# Pairing a minibinder with a strand of a HicB-like antitoxin

An exposed protein strand poses a double problem: its backbone needs hydrogen-bond partners, while the side chains around it need matching shape and charge. On this target, a bacterial HicB-like antitoxin domain-containing protein, the strand lies between a largely nonpolar helical surface and charged loops.

Target sequence: MDIYYAIFSPDDDGWSVRFPDALSVNTCGETVEKSLEMAVDALSAIMVLGRKGREYEAPRPYVEIRKEAKQGELIFPVLPSEKAMDEYRPKKRINVMIPVDLLERVNEYVKTQEGLDRSRFICGAVERVLG

Starting binder, 64 residues: GAEIKVYRYKGKLVMEVYKGDQVRFSKAFSERMLLKLLRRVSRLLGIDYEEYARRARRAVAALN

In silico complex, binder last:
């Protein structure tokens, strides 16, 4: 994942956020911290839902992005979040047959792991095999 | 014209505006902030802010 530089523009309510290399993305926040949180989430969404060459482009380095910032604007490096990107991935419900004893082992295992459920466990196992 | 979709995701408002092959993705913590972002989106897409603001307000109201 590559860093995208965001430009924060001050306004009456805090900050408006734009990405010169992902112009389809718009967000805002009442503080710099909140605006950064929104920027990470919005960028993560477009990296999953958008198309390279359409909603976003390859990121340019800081020295190019700074030329597009006006007086009073701030520039921040923003890295997409893997967790947020995973949450935005399209998903389908499917029906599968799993031996009962194997399913019970899965259920017991995920209970012991904070933040894990069966779907995430299975997807992780599939990804490990398929790469 | 353009097509507008508004929905709630993780407690925030999301607005997608489609015109031709272009899409603008806007996310805001309130209707007021979403409408502020729509002003910029409207300029970029060359669409009438007041018309699409009415649509956005109706869509947000339908989410409650």
């Amino acid at each position: 994942m590559d860093i995208y530089y965001a430009i924060f523009s001050p306004d009456d309510d805090g900050w408006s956020v734009r990405f010169p290399d992902a112009l389809s993305v718009n967000t805002c926040g009442e503080t710099v911290e909140k605006s950064l949180e929104m920027a990470v989430d919005a960028l993560s969404a477009i990296m999953v839902l958008g198309r390279k060459g359409r909603e976003y482009e390859a990121p340019r380095p800081y020295v190019e992005i700074r030329k597009e910032a006006k007086q009073g604007e701030l520039i921040f490096p923003v890295l997409p979040s893997e967790k947020a990107m995973d949450e935005y991935r399209p998903k389908k419900r499917i029906n599968v047959m799993i031996p009962v004893d194997l399913l019970e082992r899965v259920n017991e295992y995920v209970k012991t792991q904070e933040g894990l459920d069966r779907s995430r466990f299975i997807c992780g196992a599939v990804e490990r095999v398929l790469g | 014209g353009a097509e507008i979709k508004v929905y709630r995701y993780k407690g925030k408002l999301v607005m997608e505006v489609y015109k031709g092959d272009q899409v603008r993705f806007s996310k805001a913590f309130s209707e007021r902030m979403l409408l502020k972002l729509l002003r910029r989106v409207s300029r970029l897409l060359g669409i009438d802010y007041e018309e699409y603001a009415r649509r956005a307000r109706r869509a947000v109201a339908a989410l409650n």

Nothing here is measured in a lab, and every structure and effect is a computed prediction.

In the starting design, Phe25 and Lys27 of the binder's third strand pair with the backbone of target Ser24 and Asn26. The binder's helix lies alongside, where Arg32 and Lys36 form salt bridges with target Asp13 and Asp11. Each candidate is compared with the baseline, the best design so far. Residues belong to the binder unless marked as the target's.

## Phenylalanine 25 to alanine, arginine 32 to asparagine, leucine 37 to glutamate

Built from the starting design, this candidate is predicted to be by far the weaker binder. It finds no reliable placement, so only the old contacts offer clues. The swaps remove a ring resting on target Ala42 and Ala45, remove the charge paired with target Asp13, and put an acid where leucine covers the target strand.

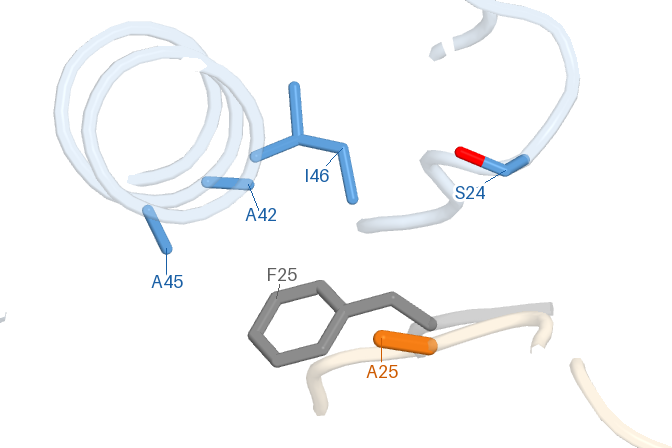
Phenylalanine 25 to alanine, overlaid on the baseline pose, with the old side chain gray, the new one orange and target Ser24, Ala42, Ala45 and Ile46 blue. Throughout, dashed lines are the polar contacts of just the one model drawn; only those that persist from model to model count as bonds in the text.

## Aspartate 21 to tyrosine, arginine 24 to tyrosine

These swaps boost predicted affinity. In the loop, Tyr21 trades a salt bridge and backbone hydrogen bond with target Arg54 for packing. Tyr24 lies against target Ser24, replacing arginine's hydrogen bond to the target Leu23 backbone. Between them, Gln22 and Val23 gain hydrogen bonds to target Arg54 and Glu55, suggesting a better-seated strand. Both swaps enter the baseline.

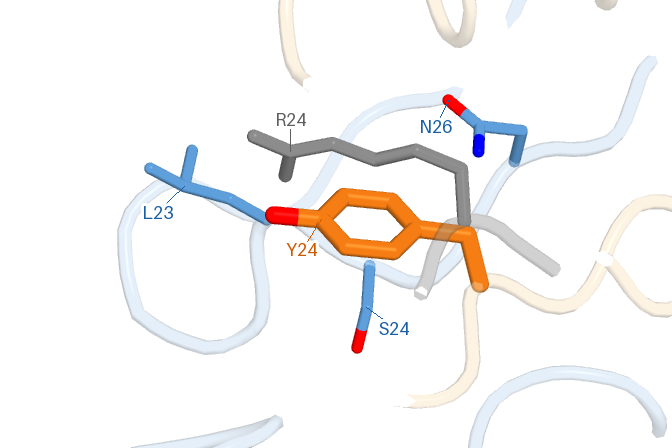
Arginine 24 to tyrosine, beside target Leu23, Ser24 and Asn26.

## Serine 26 to glutamine, methionine 33 to glutamine, leucine 44 to proline

With these swaps, predicted affinity falls sharply. Gln26 remains peripheral and Gln33 adds a hydrogen bond to target Asp13, while Arg40 loses its bond to target Asn26. These contacts hardly explain so large a drop. Proline, which lacks a backbone NH, may distort the helix.

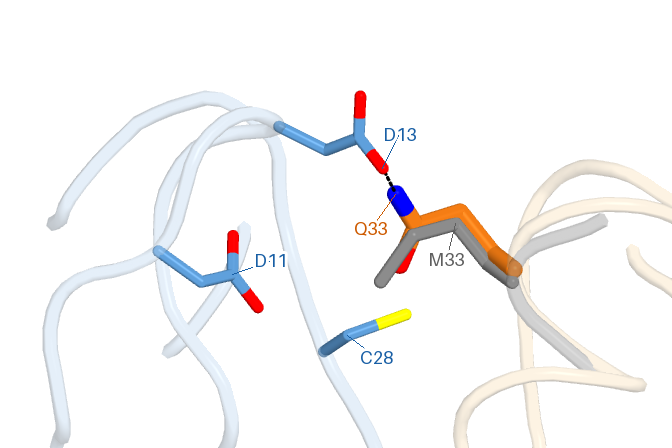
Methionine 33 to glutamine, near target Asp11, Asp13 and Cys28.

## Phenylalanine 25 to isoleucine, methionine 33 to aspartate

This pair is likely a setback. Ile25 preserves the strand pairing and reaches target Ile46, but leaves target Ala42 and Tyr88. Asp33 loses methionine's contact with target Asp13, plausibly because two acids repel. Either swap could be responsible.

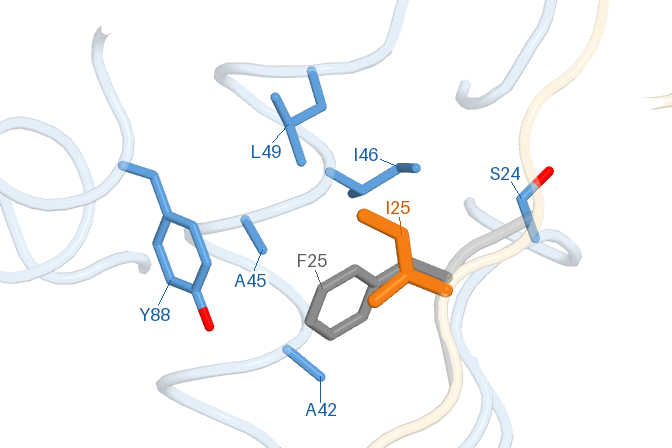
Phenylalanine 25 to isoleucine, among target Ala42, Ala45, Ile46, Leu49 and Tyr88.

## Valine 23 to glutamate, arginine 32 to lysine

Introduced into the baseline, these swaps are a setback for modelled binding. Lys32 keeps the salt bridge to target Asp13, so suspicion falls on Glu23. It shifts from target Leu49 and Glu55 toward target Gly50 and Arg51, as might be expected of an acid placed beside a nonpolar residue and another acid.

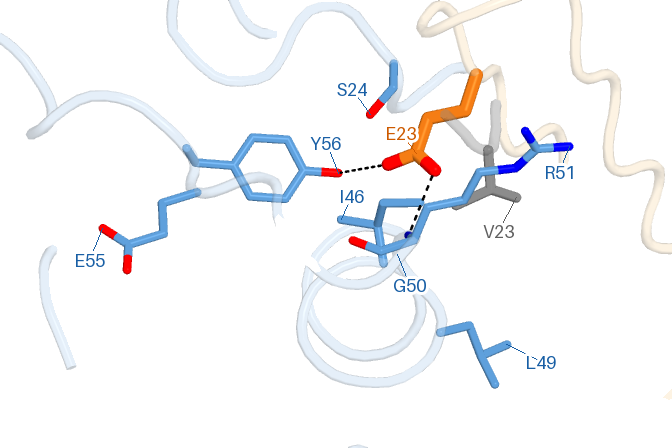
Valine 23 to glutamate, with target Leu49, Gly50, Arg51 and Glu55.

## Alanine 28 to leucine, phenylalanine 29 to lysine

Set against the baseline, this candidate has far inferior predicted binding. No dependable bound arrangement emerges. Lysine removes a loop ring that covers target Cys28, Gly29 and Glu30, and leucine may crowd the spot where alanine grazes target Cys28 and Met38.

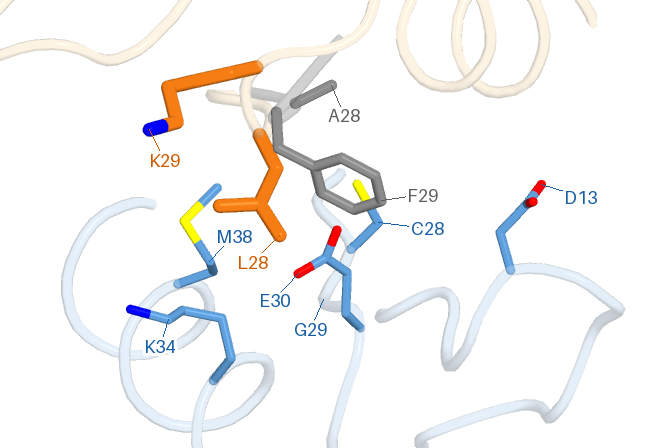
Phenylalanine 29 to lysine and alanine 28 to leucine, overlaid on the baseline pose near target Cys28, Gly29, Glu30 and Met38.

## Glutamine 22 to methionine, arginine 32 to isoleucine, arginine 40 to leucine

Made from the baseline, this candidate is computed to be much the weaker binder. Gone are the Gln22 hydrogen bond to target Arg54, the Arg32 salt bridge to target Asp13, and the Arg40 hydrogen bonds to target Leu23 and Asn26. The nonpolar replacements cannot make such bonds and offer little packing in return.

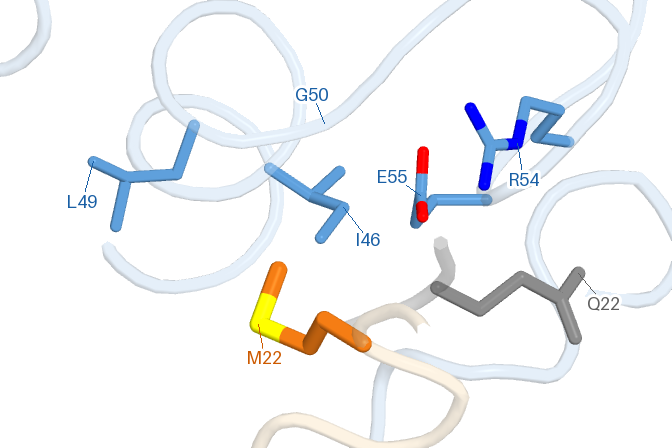
Glutamine 22 to methionine, near target Leu49, Arg54 and Glu55.

## Tyrosine 9 to histidine, tyrosine 21 to aspartate, tyrosine 24 to phenylalanine

Together these swaps raise expected affinity. On the first strand, His9 hydrogen-bonds to target Tyr88, whereas tyrosine bonds to target Glu87. The restored Asp21 only brushes target Arg54 and Glu55. Phe24 still rests on target Ser24, so the hydroxyl seems dispensable. No swap can be credited alone, and all three carry forward.

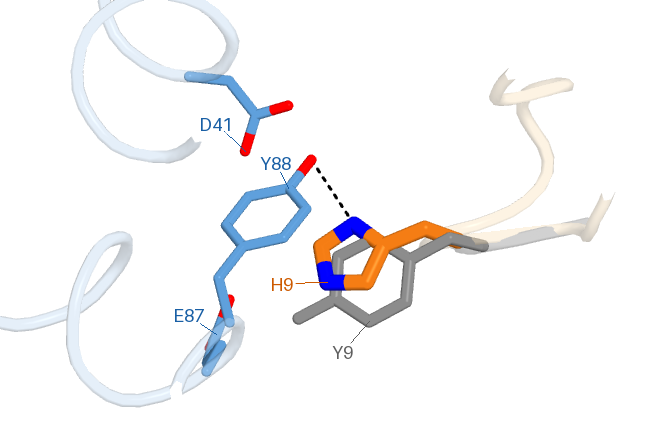
Tyrosine 9 to histidine, with target Asp41, Glu87 and Tyr88.

## Phenylalanine 25 to tyrosine, valine 41 to threonine

When the binder takes these swaps, its predicted affinity holds steady. Tyr25 retains the strand pairing and hydrogen-bonds to target Tyr88, but His9 loses its own bond to that residue, perhaps cancelling the gain. In the helix, Thr41 skims target Asn26 just as valine does. The baseline stays.

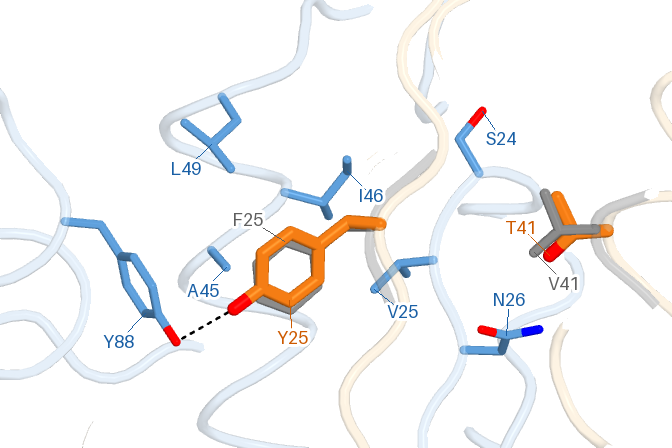
Phenylalanine 25 to tyrosine and valine 41 to threonine, with target Val25, Asn26, Ala45, Leu49 and Tyr88.

## Valine 14 to leucine

Valine 14 to leucine is likely a wash. The longer side chain reaches from the second strand to the fringe of target Leu49 and Tyr88, probably burying too little surface to matter. Contacts around target Glu87 rearrange, and the swap is not kept.

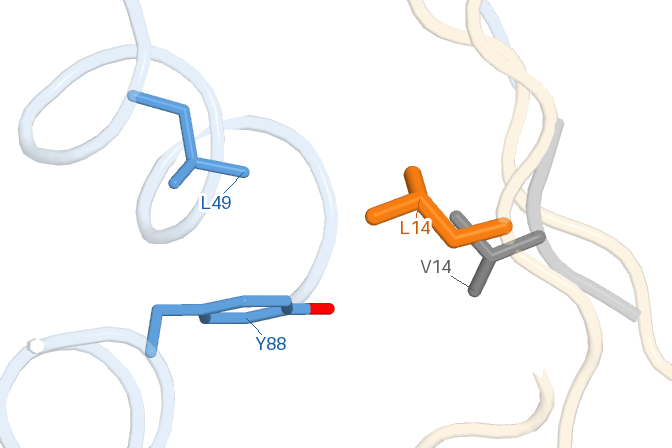
Valine 14 to leucine, near target Leu49 and Tyr88.

## Glutamate 16 to threonine, phenylalanine 24 to threonine, phenylalanine 25 to valine

Introduced together, these swaps are neutral for predicted binding. Thr16 stays marginal, Thr24 still meets target Ser24, and Val25 keeps the backbone pairing while packing only against target Ile46. Threonine and valine both favor strands, which may offset the lost ring contacts. The baseline is unchanged.

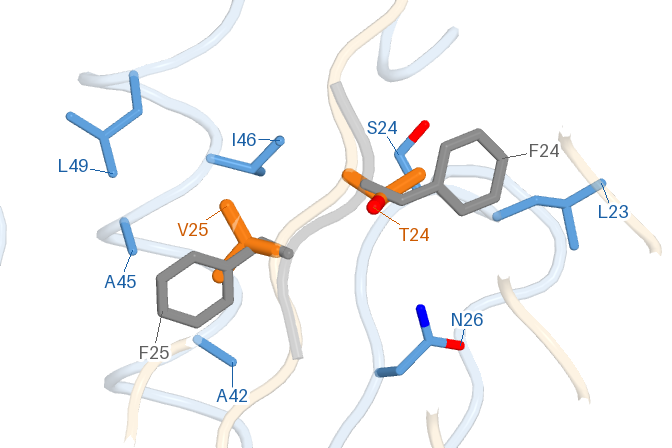
Phenylalanine 25 to valine and phenylalanine 24 to threonine, with target Ser24, Asn26, Ala45 and Ile46.

## Leucine 44 to valine

Compared with the baseline, leucine 44 to valine gives superior modelled binding. This helix position hardly meets the target with either residue, so the benefit appears indirect. The smaller side chain may let the strand settle closer: Phe24 gains packing against target Leu23 and Val25, and Val23 against target Leu49, although Arg40 loses its bond to target Asn26. Val44 joins the baseline.

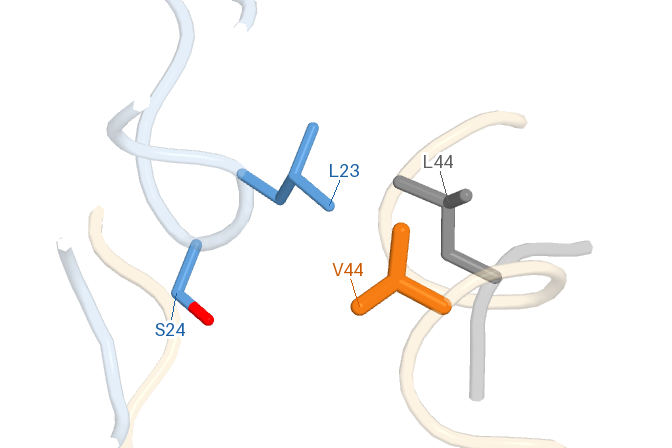
Leucine 44 to valine, beside target Leu23 and Ser24.

## Histidine 9 to methionine, phenylalanine 25 to threonine, lysine 27 to leucine

Built from the new baseline, this candidate is predicted to be the weaker binder. The backbone pairing survives, but Thr25 no longer touches the target's helices. Leu27 forfeits the salt bridge to target Asp41, and both it and Met9 give up hydrogen bonds to target Tyr88. The separate costs are unknown.

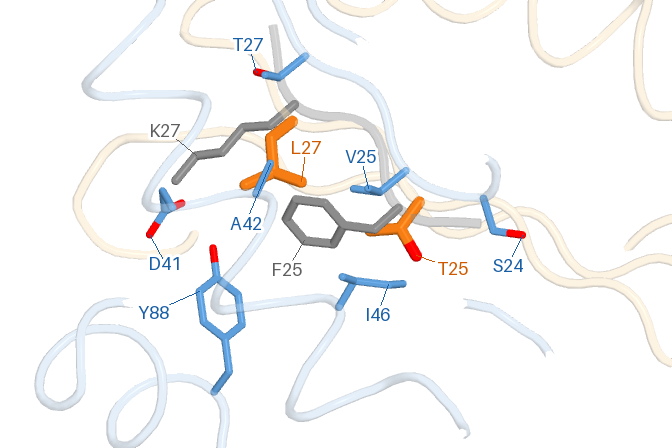
Lysine 27 to leucine and phenylalanine 25 to threonine, with target Val25, Asp41, Ala42 and Tyr88.

## Phenylalanine 25 to arginine

This single swap severely compromises predicted affinity. Arg25 keeps the backbone hydrogen bonds but loses the ring's packing against target Val25, Ala42, Ala45, Leu49 and Tyr88, and nearby Val23 loses its hold too. A charged group seems poorly suited to this nonpolar hollow, where little can replace the water it sheds.

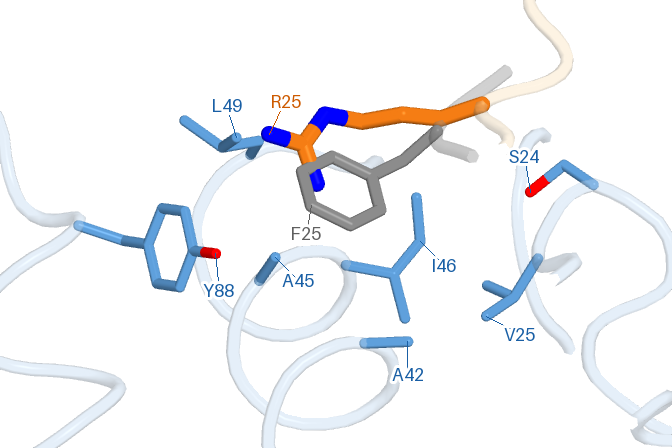
Phenylalanine 25 to arginine, among target Val25, Ala42, Ala45, Leu49 and Tyr88.

## Phenylalanine 24 to valine

Changing phenylalanine 24 to valine makes computed affinity fall. The ring spans target Leu23 through Asn26, whereas valine reaches only target Ser24. The similarly small threonine is tolerated earlier, but alongside other swaps and before Val44 arrives, so the ring may matter most once it has this broader footprint.

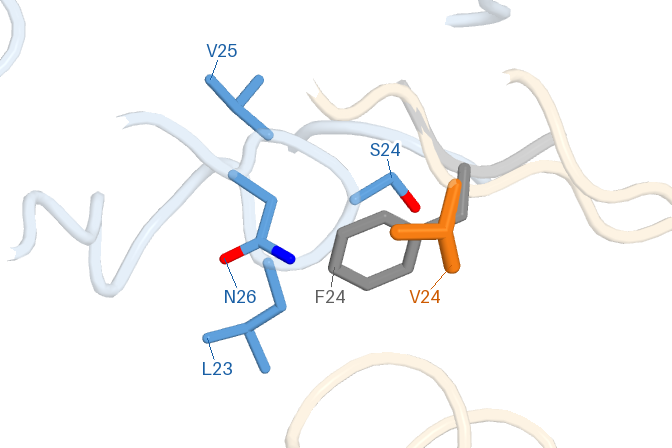
Phenylalanine 24 to valine, along target Leu23, Ser24, Val25 and Asn26.

## Glutamate 16 to arginine, phenylalanine 24 to isoleucine, leucine 37 to histidine

This combination is likely a major setback. Ile24, like valine, touches only target Ser24. Arg16 leans on target Leu49, and His37 still covers the target strand but lacks the backbone hydrogen bond to target Asn26. Losing the ring probably contributes, and partly burying two polar groups may add to the cost.

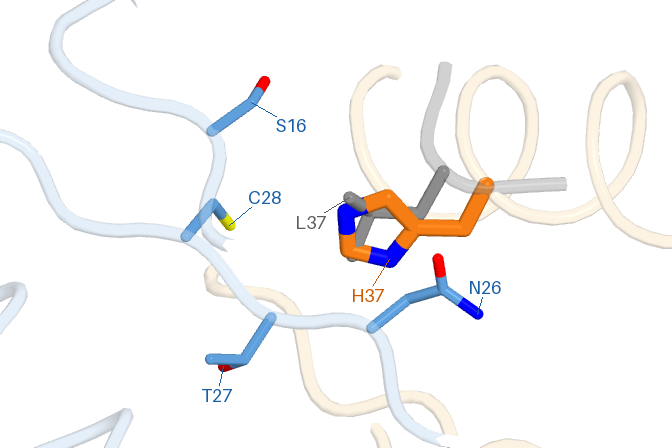
Leucine 37 to histidine, with target Ser16, Asn26, Thr27 and Cys28.

## Tyrosine 9 to histidine, arginine 24 to phenylalanine and leucine 44 to valine combined

The best design overall differs from the start by these three swaps and is predicted to bind far better, with a confidently modelled interface.

Final sequence: GAEIKVYRHKGKLVMEVYKGDQVFFSKAFSERMLLKLLRRVSRVLGIDYEEYARRARRAVAALN

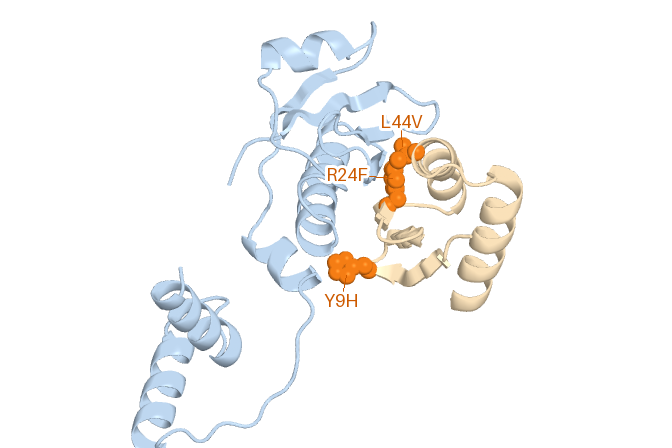
The whole final complex, with the target pale blue, the binder pale orange and the side chains that differ from the start as orange spheres.

## What this target wants from a binder

The predictions favor a strand that pairs with target Ser24 and Asn26 and carries nonpolar side chains at positions 23 to 25. Valine suits position 23. Phenylalanine suits position 24, especially with a compact valine at position 44. Phenylalanine at position 25 fills the hollow by target Ala42, Ala45 and Leu49, although tyrosine and valine are tolerated in the combinations tried.

Around this core, on less direct evidence, they favor His9 beside target Tyr88, Lys27 facing target Asp41, and positive charges at positions 32 and 36 facing target Asp13 and Asp11. Phe29, Met33 and Leu37 supply nonpolar cover from target Asn26 to Glu30.

The clearest things to avoid are arginine at position 25 and valine in place of the well-packed ring at position 24. Combined swaps also caution against acids at positions 23, 33 and 37, proline in the helix, bulk at position 28 with lysine at position 29, and replacing the polar rim with nonpolar side chains.